User: The binder covers a mostly helical surface of an RNA polymerase sigma-70 region 2 domain-containing protein from Bacillaceae.

The target is: MNIRHELENKVLNRLLQKDSQALKQMVDSYSTLLYQVALRITGDKRVAEQVLCDVFRDLWENPSHYKKVKDKFLSSYLIKLCKLKCVDHEEIHITRLLSKKSKNYVANNATV

The starting 68-residue minibinder is: VIELLEKLLEKLDASSDPEIARRFRRLVRLIAAELRELESRGASPDEIREILPEIVRAFERFARKLLA

Here is the predicted structure of the unmutated complex.
């Protein structure tokens, strides 16, 4: 068993016990990587920051989800989670665009 | 436009994590549902084509960056 796998299982157990220092260690270790990934995908600093918060909130609330992917490293899991949160925010962005365009169409028809 | 989104979905399904692909399909279904709603309110295909270019470009850019 390699030492990184043992350390990652140890972090997972601490998160399951709601040890906030384990979360702080994950934030300290992965924030820069995950922010850069989110910024590349979303293209917006504010959205990338929100994605990062969402990732660590999900890790805090649902640490057992990492257990489901036992053959992956924690970094691979966090990058996947980051991408999922990027999709969530793109859904919000597109929903806003669709509402704006739909509202403009309805307003134009109402004046005809 | 729906054909382009479906083509990107097929590429995503072939090369990505199933959870990411599922979420992307949900997003495509959201776009399709809003288009159908506009059609039900009397929008013509040409009017819908005028509404969508920004949305399609945003979606395509996002999809390409996500897949990279």
């Amino acid at each position: 068993m390699n030492i990184r796998h043992e350390l990652e299982n140890k972090v997972l157990n601490r998160l399951l016990q709601k040890d906030s220092q384990a979360l702080k260690q994950m934030v300290d270790s992965y924030s820069t990587l995950l922010y850069q990934v989110a910024l590349r995908i979303t293209g917006d600093k504010r959205v990338a920051e929100q994605v990062l918060c969402d990732v660590f909130r999900d890790l805090w609330e649902n640490p057992s989800h990492y257990k489901k992917v036992k053959d992956k490293f924690l970094s691979s899991y966090l990058i996947k989670l980051c991408k999922l949160k990027c999709v969530d925010h793109e859904e919000i962005h597109i929903t806003r665009l669709l509402s704006k365009k739909s509202k403009n169409y309805v307003a134009n028809n109402a004046t005809v | 436009v729906i054909e382009l989104l479906e083509k990107l979905l097929e590429k995503l399904d072939a090369s990505s994590d199933p959870e990411i692909a599922r979420r992307f399909r949900r997003l495509v279904r959201l776009i399709a549902a809003e288009l159908r709603e506009l059609e039900s309110r009397g929008a013509s295909p040409d009017e819908i084509r005028e509404i969508l270019p920004e949305i399609v470009r945003a979606f395509e850019r996002f999809a390409r960056k996500l897949l990279a």

How do they meet?

Expert: The binder's second and third helices lie along a hydrophobic strip running from target Ile41 and Leu84 through Ile94 and Leu98 to Tyr105, bordered by charged residues. All structures and outcomes here are computed, from comparisons of predicted interfaces, rather than measured.

User: Is the D17E, F24I, L27N mutant predicted to bind worse than the starting design?

Expert: Yes, far worse, and it cannot be placed reliably. Binder Leu27 rests against target Glu91 and Ile94, so a polar asparagine may remove useful hydrophobic contact, though the other edits could contribute.

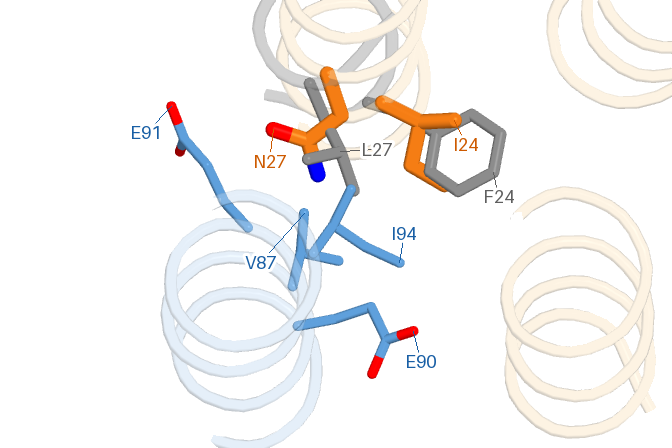
L27N and F24I near target Val87, Glu90, Glu91 and Ile94, with old side chains gray, new ones orange and target residues blue. Dashes in these pictures mark polar contacts in a single prediction; the text follows the consensus of the predictions, so the two can differ.

User: Should D17A with E34R bind worse than the running best?

Expert: Yes, it should be weaker, and its position is uncertain. Alanine cannot keep binder Asp17's salt bridges to target Lys72 and Lys80, while Arg34 reverses a charge beside target Leu98. Either might matter.

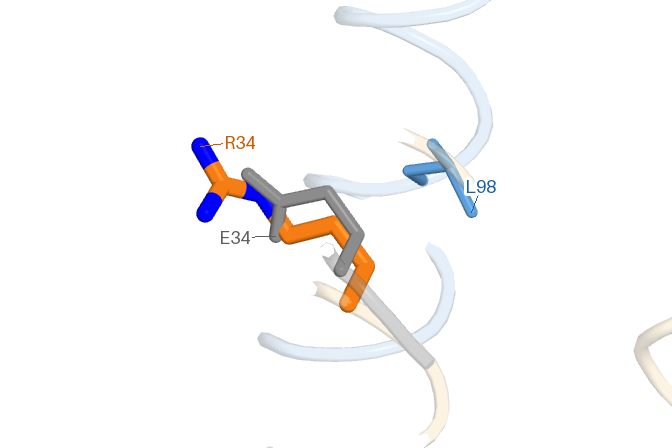
E34R beside target Leu98.

User: Is R23K, I31T, L66Y predicted to bind more strongly?

Expert: No, it appears far weaker, with no dependable placement. Threonine adds polarity where binder Ile31 meets target Ile94, and tyrosine may crowd Leu66's spot against target Ile41 and Lys83.

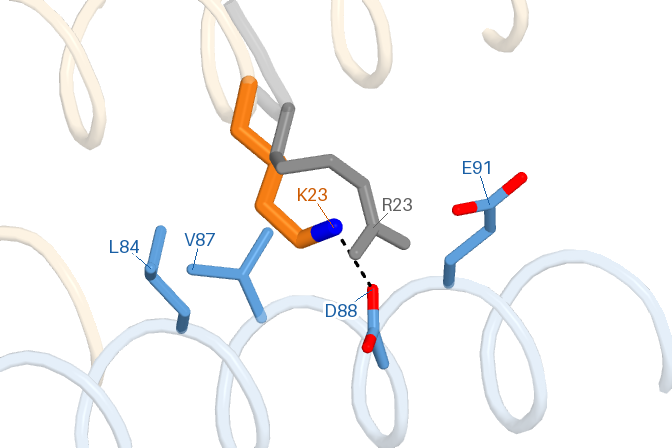
R23K near target Leu84, Val87, Asp88 and Glu91.

User: Is L27I, R41M, K65R worse than the running best?

Expert: No, it is predicted to be better and becomes the running best. Binder Ile27 adds target Glu90 to its neighbours. Met41 settles against target Tyr105, which the arginine only grazes, and Arg65 adds a hydrogen bond to target Thr42's backbone. The credit cannot be divided.

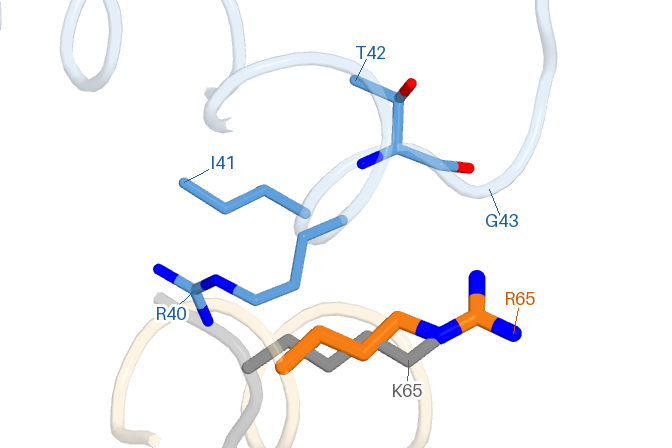
K65R near target Arg40, Ile41 and Thr42.

User: To decide what to keep, should we expect R26K, E34H, F62Y to bind worse?

Expert: Yes, worse than the running best. Binder Lys26 keeps the salt bridge to target Glu91 but loses Asp88. Tyr62 gives up target Ile41, Cys86 and Val87 while reaching Thr42. These losses may outweigh His34's new hydrogen bond to target Leu98's backbone.

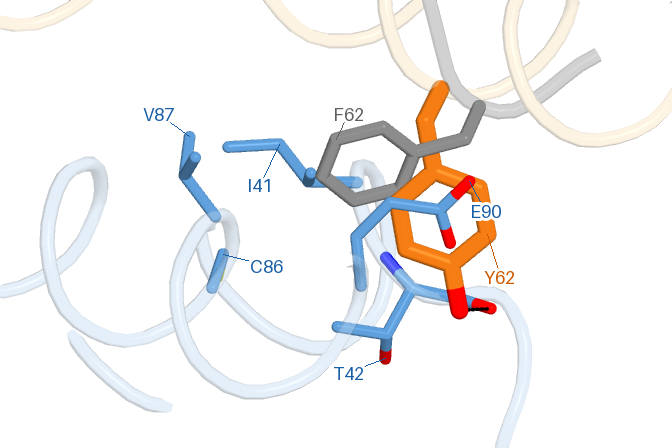
F62Y among target Ile41, Thr42, Cys86, Val87 and Glu90.

User: Is A43M predicted to bind more strongly?

Expert: No, it appears comparable and is not kept. This binder loop residue touches target Tyr105 and hydrogen-bonds to it through the backbone either way, so a longer side chain seems to add little. Binder Met41 also loses that ring.

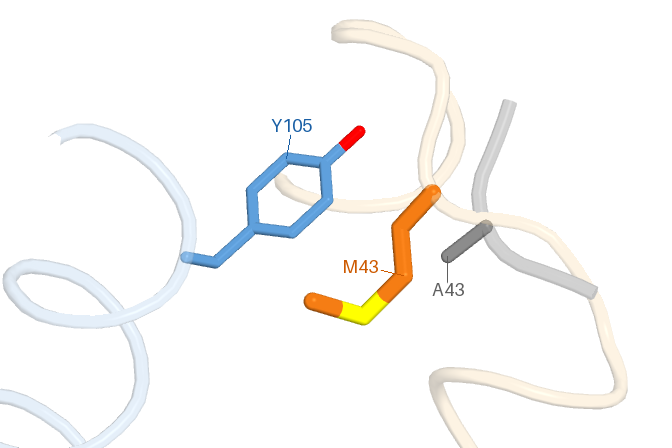
A43M beside target Tyr105.

User: Does L38I, E47D, F62H bind worse than the running best?

Expert: Yes, far worse in the prediction, which finds no trustworthy arrangement. Binder Leu38 and Glu47 both touch target Tyr105, and their replacements may fit it poorly. Histidine also brings polarity to Phe62's largely hydrophobic site.

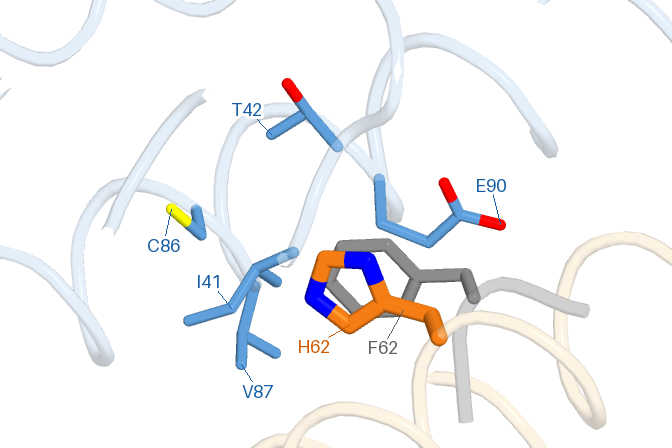
F62H among target Ile41, Cys86, Val87 and Glu90.

User: Should L66V bind worse?

Expert: No, it should bind far better, and it becomes the running best. Near the end of the binder's third helix, valine keeps target Ile41 and Lys83, adds Val87 and gains a backbone hydrogen bond to Lys83. The shorter side chain probably lets the helix sit closer, despite losses elsewhere, including binder Glu54's salt bridge to target Lys101.

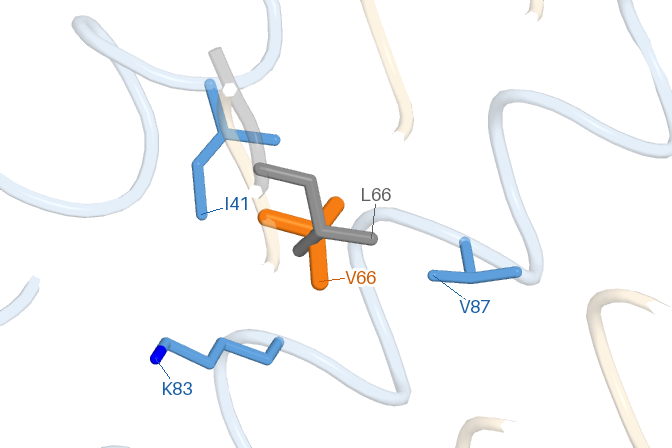
L66V beside target Ile41, Lys83 and Val87.

User: Is L38F predicted to strengthen binding?

Expert: No, it appears to weaken it. Binder residue 38 leaves target Tyr105 for Lys101 and Ser102, while contacts elsewhere with target Ile94, Leu97 and Tyr105 disappear. The larger ring seems to disturb the fit along the strip.

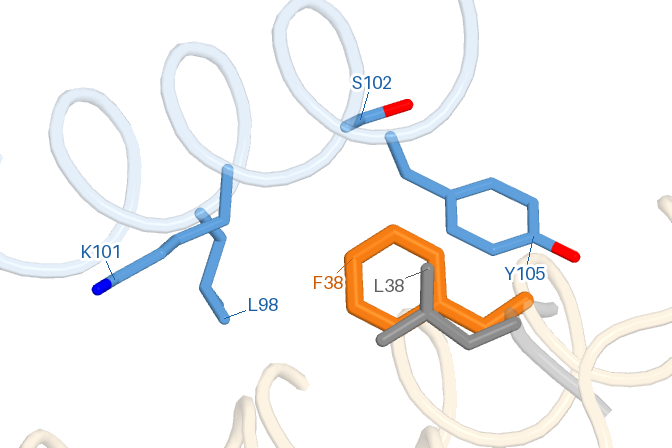
L38F near target Leu98, Lys101, Ser102 and Tyr105.

User: Is R26N, L30M, I31Y worse than the running best?

Expert: Yes, it is predicted to be far worse. Neutral Asn26 loses the binder's arginine bridges to target Asp88 and Glu91, a plausible cost. Met30 shifts from target Glu91 to Thr95 and Tyr31 leans on target Ile94, but contacts with target Leu84 and Val87 are lost.

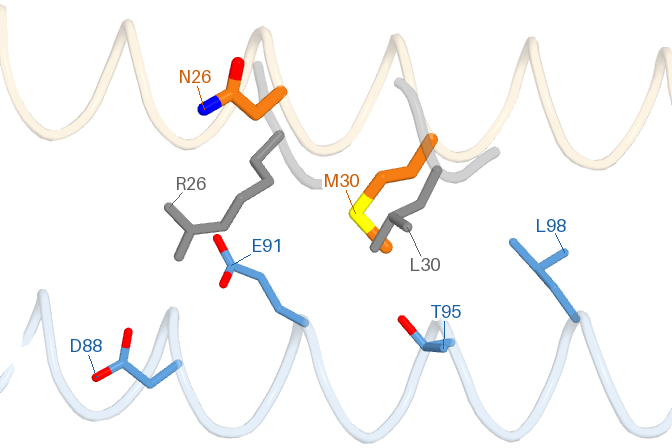
L30M and R26N near target Asp88, Glu91, Thr95 and Leu98.

User: Should we expect weaker binding from L30Y, E37M, I55L?

Expert: Yes, weaker than the running best. Binder Tyr30 trades target Glu91 for Thr95 and Leu98, Leu55 trades target Leu97 for Ile94, and Met37 finds no lasting partner. These mixed changes leave the cause unclear.

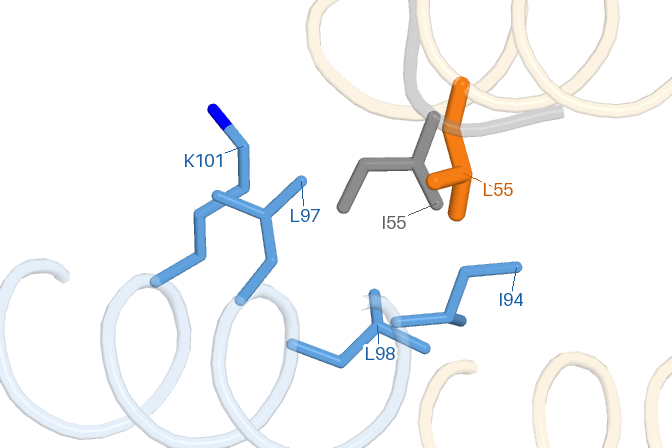
I55L near target Ile94, Leu97, Leu98 and Lys101.

User: Is F62Y alone predicted to bind more strongly?

Expert: No, far more weakly. Binder Tyr62 gains a hydrogen bond to target Cys86's backbone but loses Val87. Since only a hydroxyl is added, the site appears to prefer a wholly nonpolar ring.

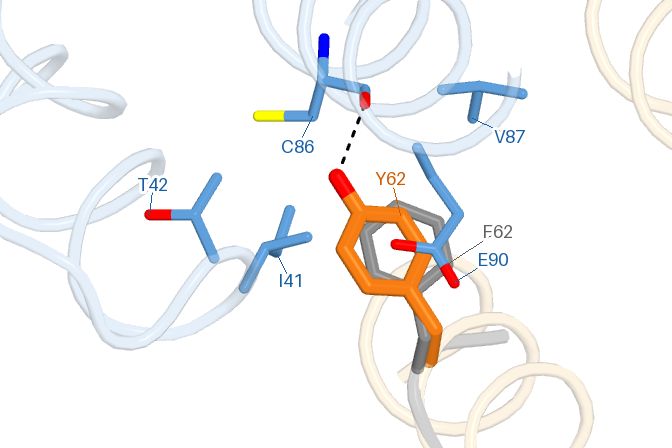
F62Y among target Ile41, Cys86, Val87 and Glu90.

User: Is D17E, I27E, F59Q worse than the running best?

Expert: Yes, the prediction is far worse, with no credible placement. Binder Ile27 and Phe59 both cover target Ile94. Both become polar, and Glu27 may also repel target Glu91. Glu17 keeps its charge, so it is a less obvious suspect.

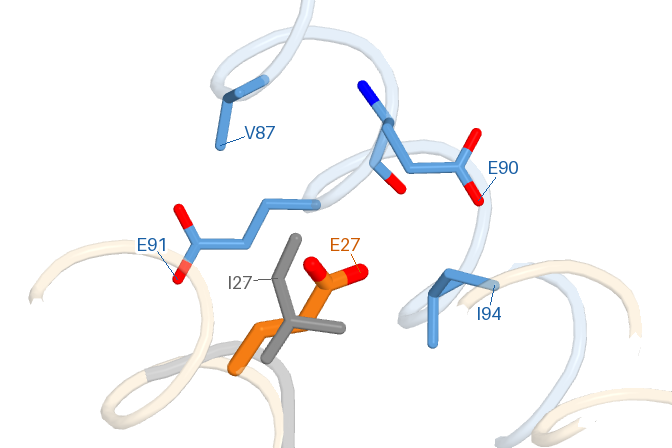
I27E near target Val87, Glu90, Glu91 and Ile94.

User: Should G42T with E47P bind worse?

Expert: Yes, it should be far worse. The original binder residues only brush target Tyr105, and neither replacement holds a contact. Proline in the third helix, or losing the loop's flexible glycine, may distort the binder: its Leu38 loses target Tyr105 and its Ile27 loses target Ile94.

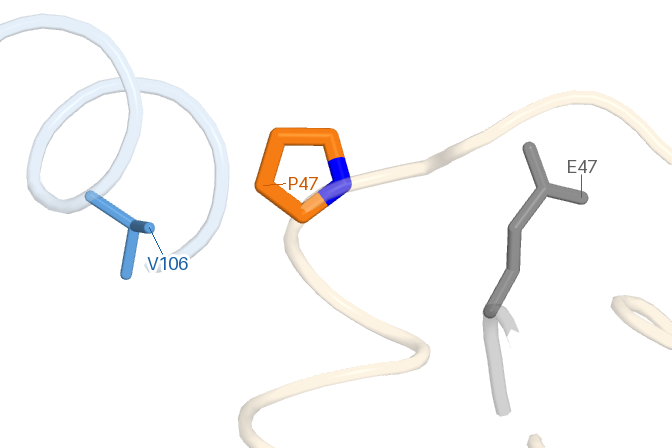
E47P near target Val106, with the old binder laid onto the new pose.

User: Is I20D with A43L predicted to bind more strongly?

Expert: No, it appears far weaker, and its placement is unreliable. Binder Ile20 nestles against target Lys83 and Leu84, where aspartate offers little hydrophobic surface. Methionine is tolerated at binder position 43, which points tentatively to I20D.

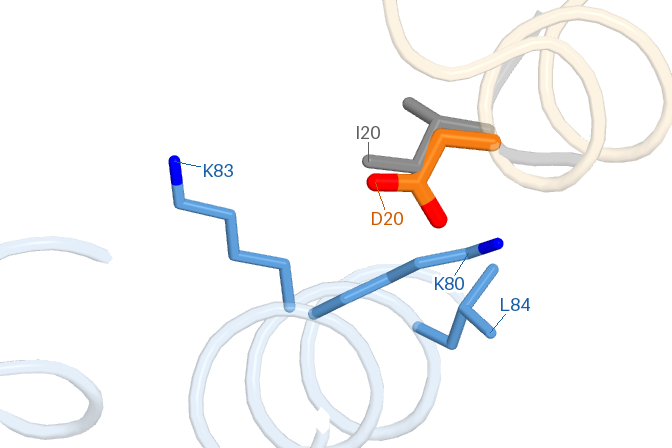
I20D near target Lys80, Lys83 and Leu84, with the mutant laid onto the earlier design's pose.

User: Is R23K with E34S worse than the running best?

Expert: No, it is predicted to be better, and both edits carry forward. Binder Lys23 keeps arginine's contacts with target Leu84 and Val87 and its salt bridge to Asp88. Ser34 still touches target Leu98 but loses the hydrogen bond to Ser102. The contacts do not explain the gain.

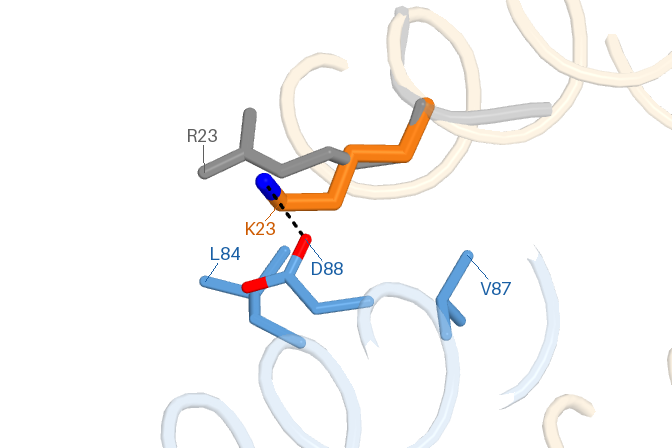
R23K beside target Leu84, Val87 and Asp88.

User: Should G42W, A43M, F62Y bind worse?

Expert: Yes, far worse is expected. Binder Trp42 gains a backbone hydrogen bond to target Tyr105 and Met43 keeps its own, but Leu38 loses that ring. Tyr62 again loses target Val87, consistent with its poor showing alone.

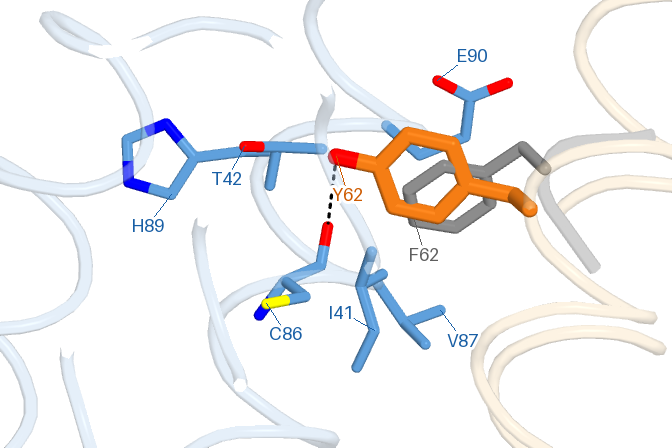
F62Y among target Ile41, Thr42, Cys86, Val87 and Glu90.

User: Is K23E predicted to bind more strongly?

Expert: No, it appears far weaker. The binder loses its salt bridge from this position to target Asp88 and its hold there on Leu84 and Val87. Glutamate sits close to target Asp88 and Glu91, so repulsion is the likely reason.

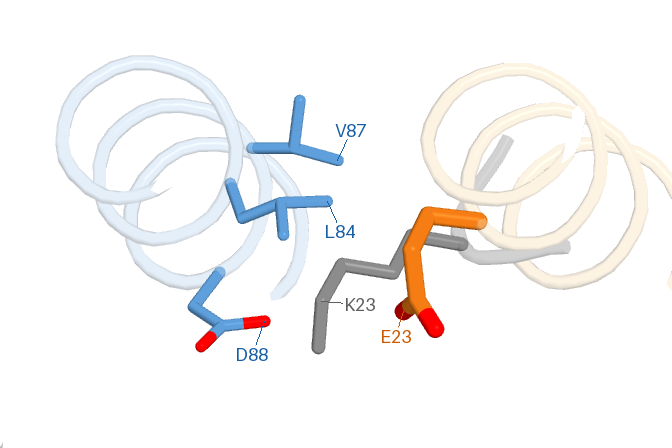
K23E beside target Leu84, Val87 and Asp88.

User: Which design comes out best overall?

Expert: The one carrying R23K, L27I, E34S, R41M, K65R and L66V. It is predicted to bind far better than the start, and its interface is modelled with confidence.

Its sequence is: VIELLEKLLEKLDASSDPEIARKFRRIVRLIAASLRELESMGASPDEIREILPEIVRAFERFARRVLA

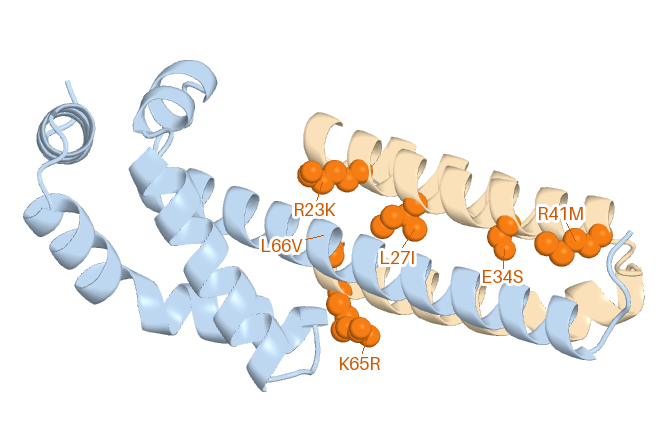
The final complex, with the target pale blue, the binder pale orange and side chains that differ from the start as orange spheres.

User: What does this target want from a binder?

Expert: The predictions favor closely fitting hydrophobic side chains along the strip. The clearest cases are binder Phe62 and a compact Val66 against target Ile41 and Val87, and Leu38 against target Tyr105. With less direct evidence, they favor binder Ile20 at target Leu84, Ile27 and Phe59 at target Ile94, Ile55 at target Leu97 and Leu98, and Met41 at target Tyr105.

Along the edges they favor complementary charge: positive binder residues at 23 and 26 facing target Asp88 and Glu91, and acidic ones at 17 and 19 facing target Lys80.

They disfavor tyrosine at binder position 62, phenylalanine at 38 and glutamate at 23. Judging only from combined edits, they also disfavor polar replacements along the strip and proline at 47.